# Interface edits in a nanobody against a Bacteroidota toxin

Target, a toxin from Bacteroidota (possibly a single domain): MPKYDFLISIKAKEDLQRIWEYTFENWSENQADDYYLSIVNKIEQICDHPFSGIDCDFIRAGYRKAWIKSHVIFYRLASNHTIEIIRILHQKQDVNPDLFL

Starting nanobody (VHH, 117 residues): EVQLVESGGGLVQTGGSLRLSCTASGSISPFFFMGWYRQVPGTQYELVAGILLGNLKVYEDSVKGRFTISRDNAKNTLYLQMNSLKPEDTGMYYCAGEDPRAGETSWGQGTQVTVSS

Modelled complex:
Amino acid sequence: MPKYDFLISIKAKEDLQRIWEYTFENWSENQADDYYLSIVNKIEQICDHPFSGIDCDFIRAGYRKAWIKSHVIFYRLASNHTIEIIRILHQKQDVNPDLFL
Amino acid sequence: EVQLVESGGGLVQTGGSLRLSCTASGSISPFFFMGWYRQVPGTQYELVAGILLGNLKVYEDSVKGRFTISRDNAKNTLYLQMNSLKPEDTGMYYCAGEDPRAGETSWGQGTQVTVSS
């Protein structure tokens, strides 16, 4: 079990749905499931090593990012040994602070 | 088509607890997302809490620490344990399941939660 728990934000839930749907529409159900679960596994790895991500002070103090396949997971450490997943965005997407409002 | 039936709503005093149940007519395993939404009359539906594939949980900020979502795939049931209830939690609570393969969301009929001061 990971040492940290995690929650996802409402926007991250929407990001995950879009990622699954895009993969399903362009490849297959099995590939959508596999890709989605690889993101979940990466989140669990972040919970094992919460400081392994790269600092994202450009966006907001305390935010960090980690890469998985073609996507970037933006997260922060919240109280009580909890990671909050803020956004999950495609690596080629232009990132600006408005995406985190 | 999977049908969802909510139960467990009612009238409770501030500080009280309720446990909502949402029982599906079939397997809930295919749902990418299952969750509870609430509506105060004259407003939009708001997500209260949900579970995505892989047991990822999301909570609306005002309920974090007070509400706990869970599901039992063997019983095809989604639960919402609601503690430390406040008058602002009053509303109609709906269970929903989203199956992206079908491109649609299944909704229950709703269960009323009323929190009195």

The site spanned strand and helix surfaces of the toxin. The binder's CDR2 ran along the target strand carrying Phe6, Leu7 and Ile8 and reached the helical residues Ile10, Lys13, Leu16, Tyr36 and Val40. CDR1 and CDR3 converged on target Gln17 and Trp20, and salt bridges joined binder Lys64, Glu98 and Arg101 to target Glu84, Lys13 and Glu29, respectively.

All structures and outcomes here were computed, so they describe predicted interface quality without experimental support. Residues are numbered sequentially along each chain, not by an antibody scheme. Each variant was made from and compared with the current lead, initially the starting design.

## V58H and P100L

The variant carrying V58H in CDR2 and P100L in CDR3 greatly underperformed the starting design in silico. Binder Val58 had rested against target Ile8 and Ile10, and Pro100 against target Trp20. No reliable complex was predicted afterwards. A polar imidazole may have suited the isoleucines poorly, but this variant alone could not separate the edits.

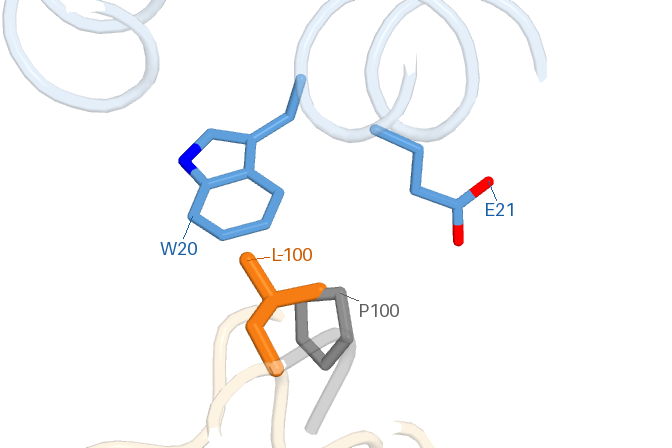
P100L overlaid on the earlier design's pose near target Trp20 and Glu21, with the old side chain gray, the new one orange and target residues blue. Throughout, dashed lines are the polar contacts of just the one model drawn; only those that persist from model to model count as bonds in the text.

## F33Y and L53S

Pairing F33Y in CDR1 with L53S in CDR2 also underperformed by a wide margin. Binder Phe33 had contacted target Lys13, while Leu53 had met target Tyr36 through both packing and a backbone hydrogen bond. The variant could not be placed with confidence. Either the added hydroxyl at 33 or the loss of nonpolar surface at 53 could have been responsible.

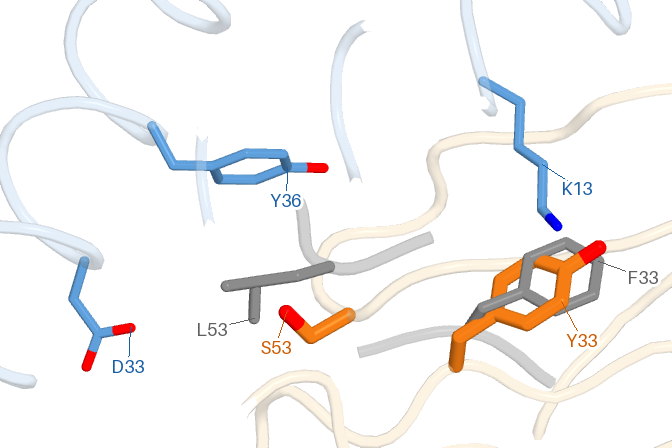
L53S and F33Y overlaid on the earlier pose, with target Lys13, Asp33 and Tyr36.

## L52I, Y59S and E98K

L52I and Y59S in CDR2, with E98K in CDR3, heavily underperformed and left the binding mode uncertain. Binder Leu52 had sat among target Ile8, Lys13 and Leu16, and Tyr59 against target Leu7. E98K reversed the charge of the salt-bridge partner of target Lys13, making repulsion one plausible cause, although the other edits also altered packing surfaces.

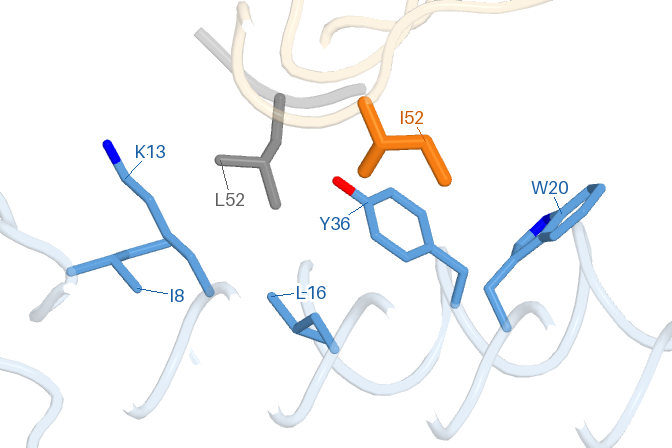
L52I among target Ile8, Lys13, Leu16, Trp20 and Tyr36.

## F33R

On its own, the CDR1 edit F33R markedly underperformed the current lead. The phenyl ring had lain against target Lys13, and with arginine no dependable pose emerged. The edit probably exchanged a nonpolar partner for the lysine's aliphatic stem for a repelling positive charge.

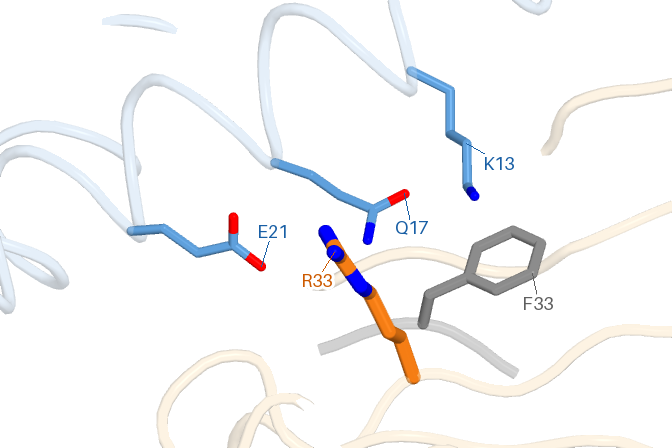
F33R overlaid on the earlier pose, with target Lys13, Gln17 and Glu21.

## V58Q and P100D

The combination of V58Q and P100D underperformed severely in silico. Both edits put polar groups where the binder had met hydrophobic target side chains, Ile8 and Ile10 at position 58 and Trp20 at position 100. The cost of stripping water from these groups may have contributed, but the prediction was too uncertain to reveal new contacts.

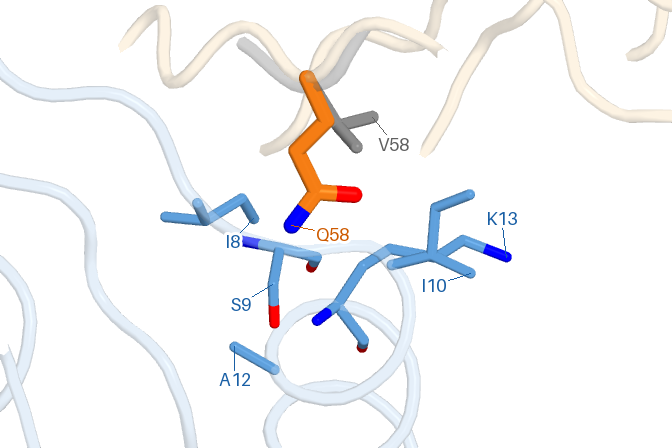
V58Q overlaid on the earlier pose, with target Ile8, Ser9, Ile10 and Lys13.

## F32P

F32P in CDR1 underperformed the current lead. Binder Phe32 had spanned target Gln17, Trp20 and Tyr36, whereas proline only grazed Tyr36. Nearby, binder Leu52 lost target Leu16, and Leu56 exchanged target Val40 for Ile43. The aromatic ring appeared to fill a space that proline was too small to occupy.

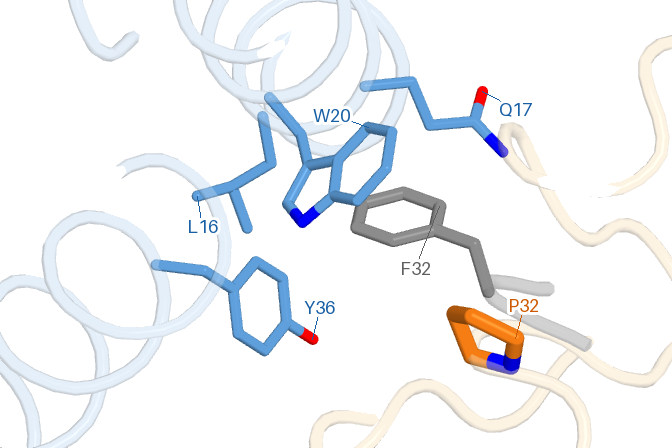
F32P with target Leu16, Gln17, Trp20 and Tyr36.

## L53N, K57I and Y59L

Together, the CDR2 edits L53N, K57I and Y59L greatly underperformed and yielded no credible complex. Binder Leu53 had contacted target Tyr36, Tyr59 had contacted target Leu7, and Lys57 had formed a main-chain hydrogen bond with target Ile8. Such a bond does not require lysine itself, so altered packing or loop shape was a possible cause, with no single edit implicated.

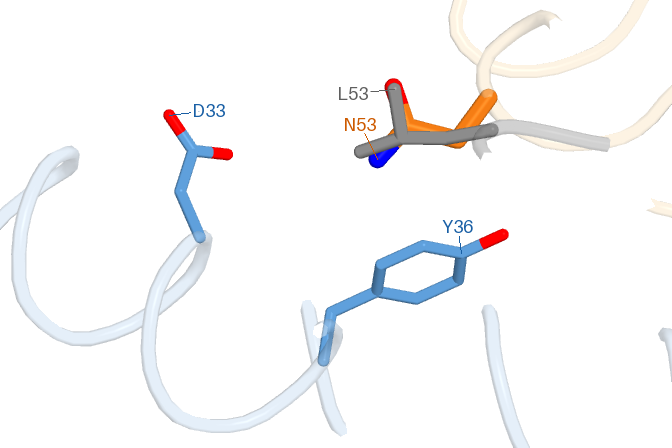
L53N beside target Asp33 and Tyr36.

## L56V, V58N and E98Q

The variant with L56V, V58N and E98Q underperformed by a large margin, and its placement was unresolved. L56V shortened the side chain facing target Phe6, Ile8 and Val40, and V58N brought an amide to target Ile8 and Ile10. E98Q removed the charge that had paired with target Lys13. Their individual effects could not be distinguished here.

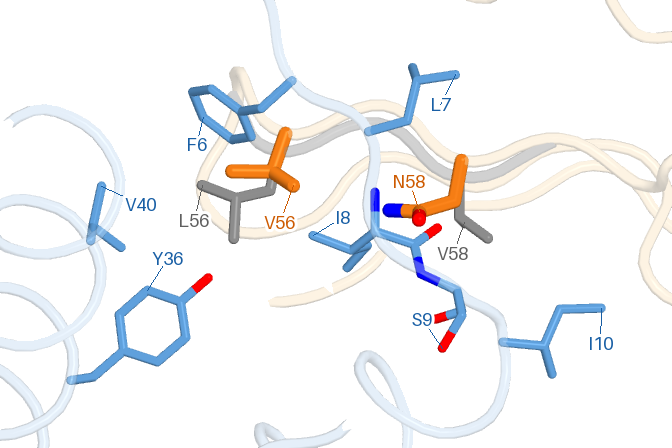
L56V and V58N overlaid on the earlier pose, with target Phe6, Ile8, Ile10 and Val40.

## P100L

P100L alone outperformed the starting design in silico and became the current lead. Leucine kept the CDR3 contact with target Trp20 and also reached target Gln17, although binder Glu98 lost its hydrogen bond to that glutamine. Broader nonpolar coverage of the helix probably outweighed the loss. The result also pointed to V58H as the damaging edit in the first variant.

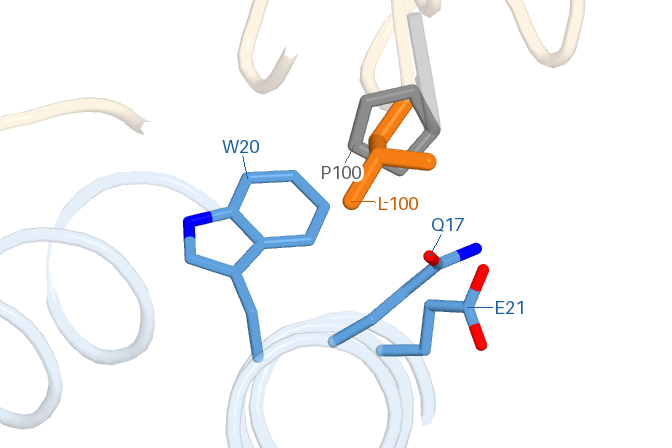
P100L with target Gln17, Trp20 and Glu21.

## L52Y and L53F

Introducing L52Y and L53F gave a variant that far underperformed the new lead. The binder's leucines had fitted against target Ile8, Lys13, Leu16 and Tyr36. Adjacent aromatic rings may have been too bulky for that space, though there was no trustworthy model to confirm crowding.

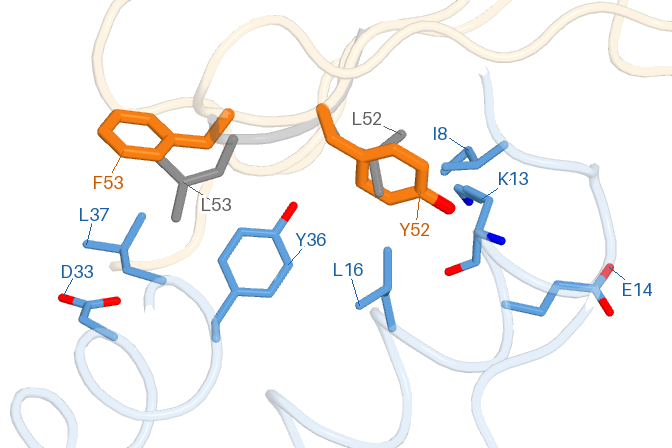
L53F and L52Y overlaid on the earlier pose, with target Ile8, Lys13, Leu16 and Tyr36.

## L52A, L56V and L100S

L52A, L56V and L100S jointly outperformed the current lead, and all were carried forward. Binder Ala52 gave up the contacts with target Ile8, Lys13 and Leu16 and only brushed Tyr36, while Val56 retained target Phe6, Ile8 and Val40. Ser100 stayed against target Trp20 and hydrogen-bonded to Gln17. Elsewhere, binder Glu98 regained its bond to target Gln17, and framework Glu60 lost a contact with target Ile10.

The hydrogen bonds may have compensated for the reduced packing, but the contacts did not clearly explain the gain, and no edit could be credited alone.

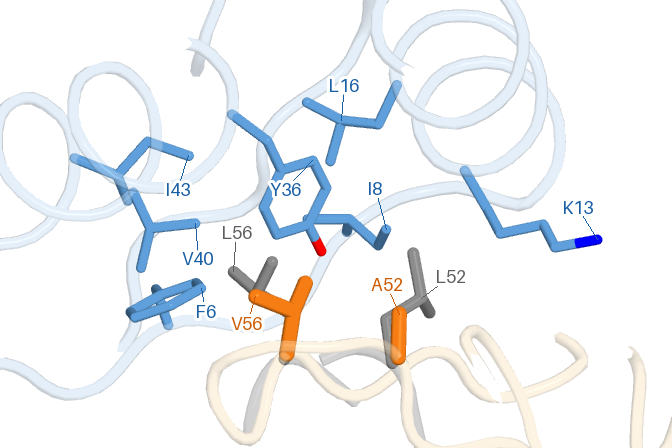
L56V and L52A with target Phe6, Ile8, Lys13, Leu16, Tyr36 and Val40.

## G54Y

G54Y in CDR2 roughly matched the current lead in silico and was not retained at this stage. Binder Gly54 had made only glancing contact with target Leu37 and Val40, whereas tyrosine lay against target Tyr36 and Leu37. The position evidently had room for a ring, but the extra contact brought no clear benefit.

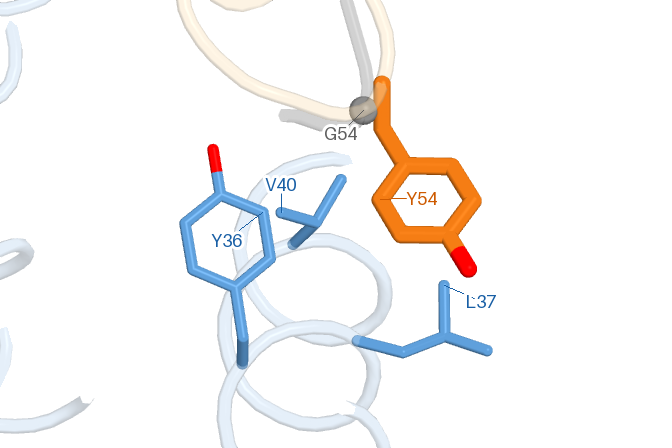
G54Y with target Tyr36, Leu37 and Val40.

## V58S

The single edit V58S drastically underperformed. Binder Val58 had covered target Ile8, Ser9 and Ile10, and with serine the complex could no longer be modelled reliably. Histidine, glutamine and asparagine had appeared here in similarly poor variants. Because these replacements varied in size but were all polar, the position most likely needed a hydrophobic side chain.

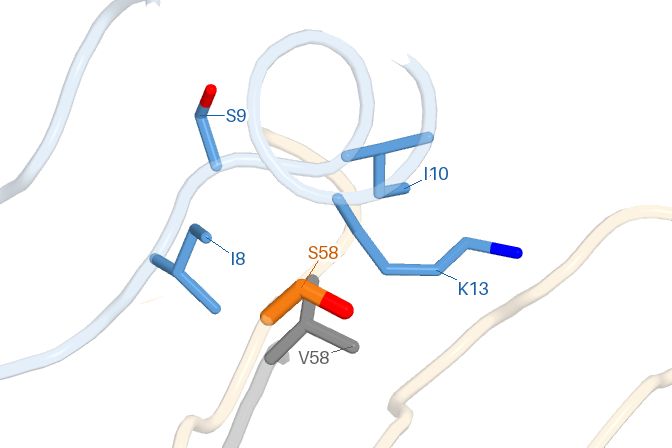
V58S with target Ile8, Ser9, Ile10 and Lys13.

## G54Y and S100L

When combined with S100L, G54Y outperformed the current lead, and both edits were kept. Binder Tyr54 again met target Tyr36 and Leu37. Leu100 extended across target Gln17, Trp20 and Glu21, at the cost of the hydrogen bonds from binder Ser100 and Glu98 to Gln17. Since G54Y alone had been neutral on the same lead, the gain was probably due to leucine, either by itself or in concert with the tyrosine.

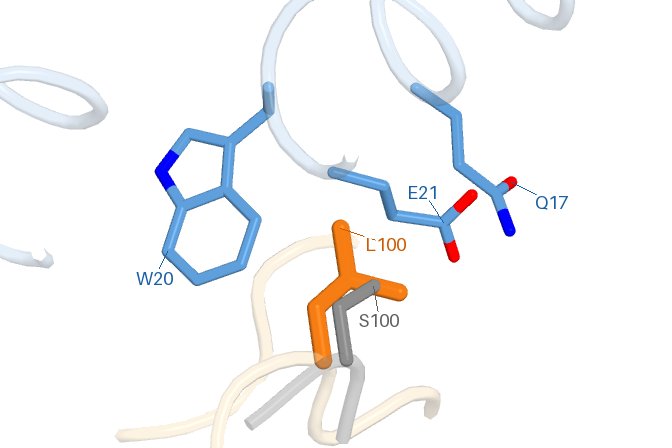
S100L with target Gln17, Trp20 and Glu21.

## K57H and L100Q

The K57H and L100Q variant underperformed in silico. Binder His57 preserved the main-chain bond to target Ile8. Gln100 remained against target Trp20 and Glu21 and hydrogen-bonded to the latter, but no longer contacted Gln17.

The changes spread further. Binder Leu53 lost its backbone bond to target Tyr36, and Val58 lost target Ser9. Binder Leu47 gained target Ile10 and Lys13, Tyr54 gained target Val40, and Asp61 was no longer close to the like charge of target Glu84. The losses apparently mattered more, although neither edit was isolated.

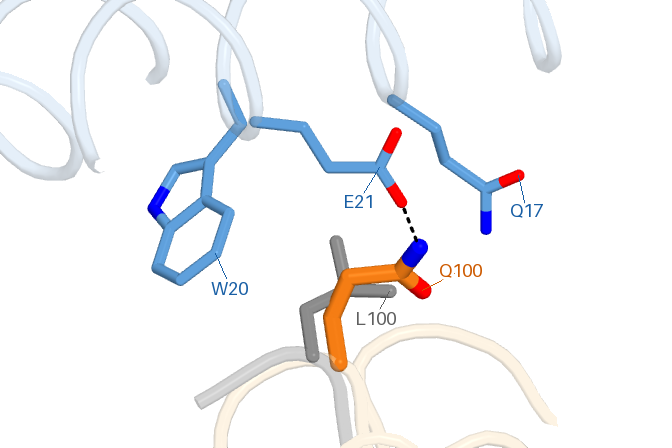
L100Q with target Gln17, Trp20 and Glu21.

## F32M and Y54I

F32M with Y54I strongly underperformed the current lead, and no convincing pose remained. The edits removed the binder rings that had both contacted target Tyr36, with Phe32 also reaching Gln17 and Trp20, and Tyr54 reaching Leu37. The outcome agreed with F32P in suggesting a need for an aromatic residue at 32, but a β-branched isoleucine might also have strained CDR2.

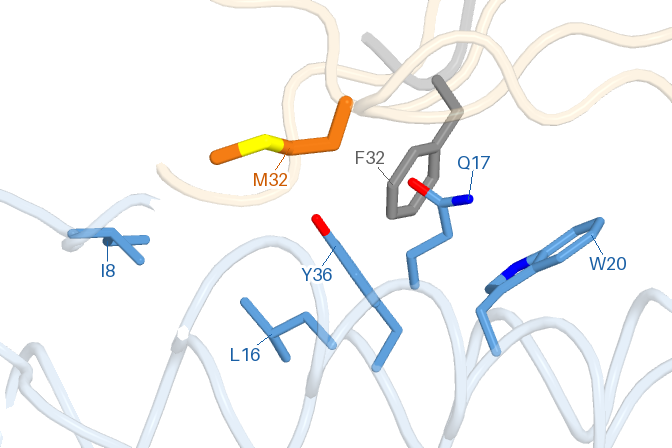
F32M with target Leu16, Gln17, Trp20 and Tyr36.

## A52L and L53P

A52L and L53P in CDR2 outperformed the current lead in silico and were adopted. The restored binder Leu52 contacted target Lys13, Leu16 and Tyr36, where alanine had hardly reached the surface. Pro53 kept both the packing and the backbone hydrogen bond with target Tyr36. Binder Val58 gained target Lys13, while Glu98 lost its salt bridge to that lysine and recovered its hydrogen bond to target Gln17. Leucine may have refilled a gap and proline may have stiffened the loop, but their contributions were not separated.

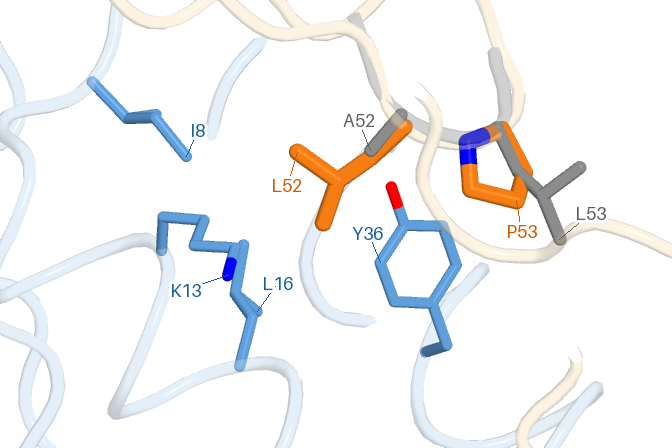
A52L and L53P with target Ile8, Lys13, Leu16 and Tyr36.

## The design with L53P, G54Y, L56V and P100L

The last variant was the best overall. It far outperformed the starting design in silico, and its interface was predicted with confidence.

Final sequence: EVQLVESGGGLVQTGGSLRLSCTASGSISPFFFMGWYRQVPGTQYELVAGILPYNVKVYEDSVKGRFTISRDNAKNTLYLQMNSLKPEDTGMYYCAGEDLRAGETSWGQGTQVTVSS

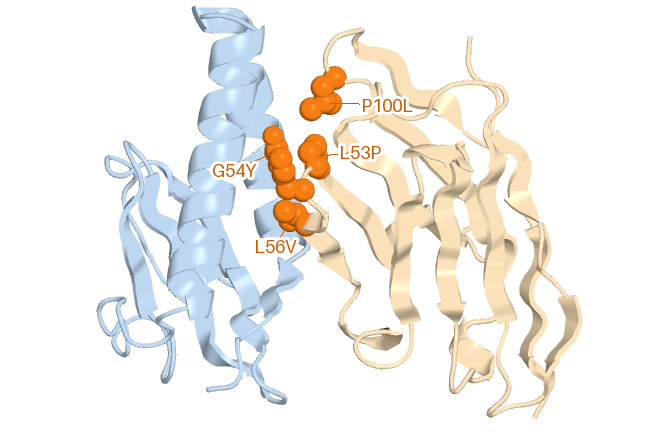
The whole final complex, with the target pale blue, the binder pale orange and the side chains that differ from the start as orange spheres.

## What the predictions favored

The predictions favored a largely hydrophobic binder surface, with the backbone of residue 57 paired to target Ile8. Single edits gave the clearest support to aromatic Phe32 between target Trp20 and Tyr36, uncharged Phe33 against target Lys13, nonpolar Val58 over target Ile8 and Ile10, and leucine at 100 against target Trp20.

The rest of CDR2 allowed more variety. The best design placed Leu52, Pro53 and Tyr54 around target Tyr36, and either leucine or valine at 56 covered target Phe6, Ile8 and Val40. Polar contacts completed the site, with binder Glu98 bonded to target Gln17, Lys64 paired with target Glu84, and Arg101 with target Glu29 and Asp33.

The predictions disfavored polar residues at binder position 58, a positive charge at 33 and removal of the ring at 32. On weaker evidence from combined edits, they also argued against polar side chains at 53, paired aromatics at 52 and 53, and replacement of Tyr59 or Glu98.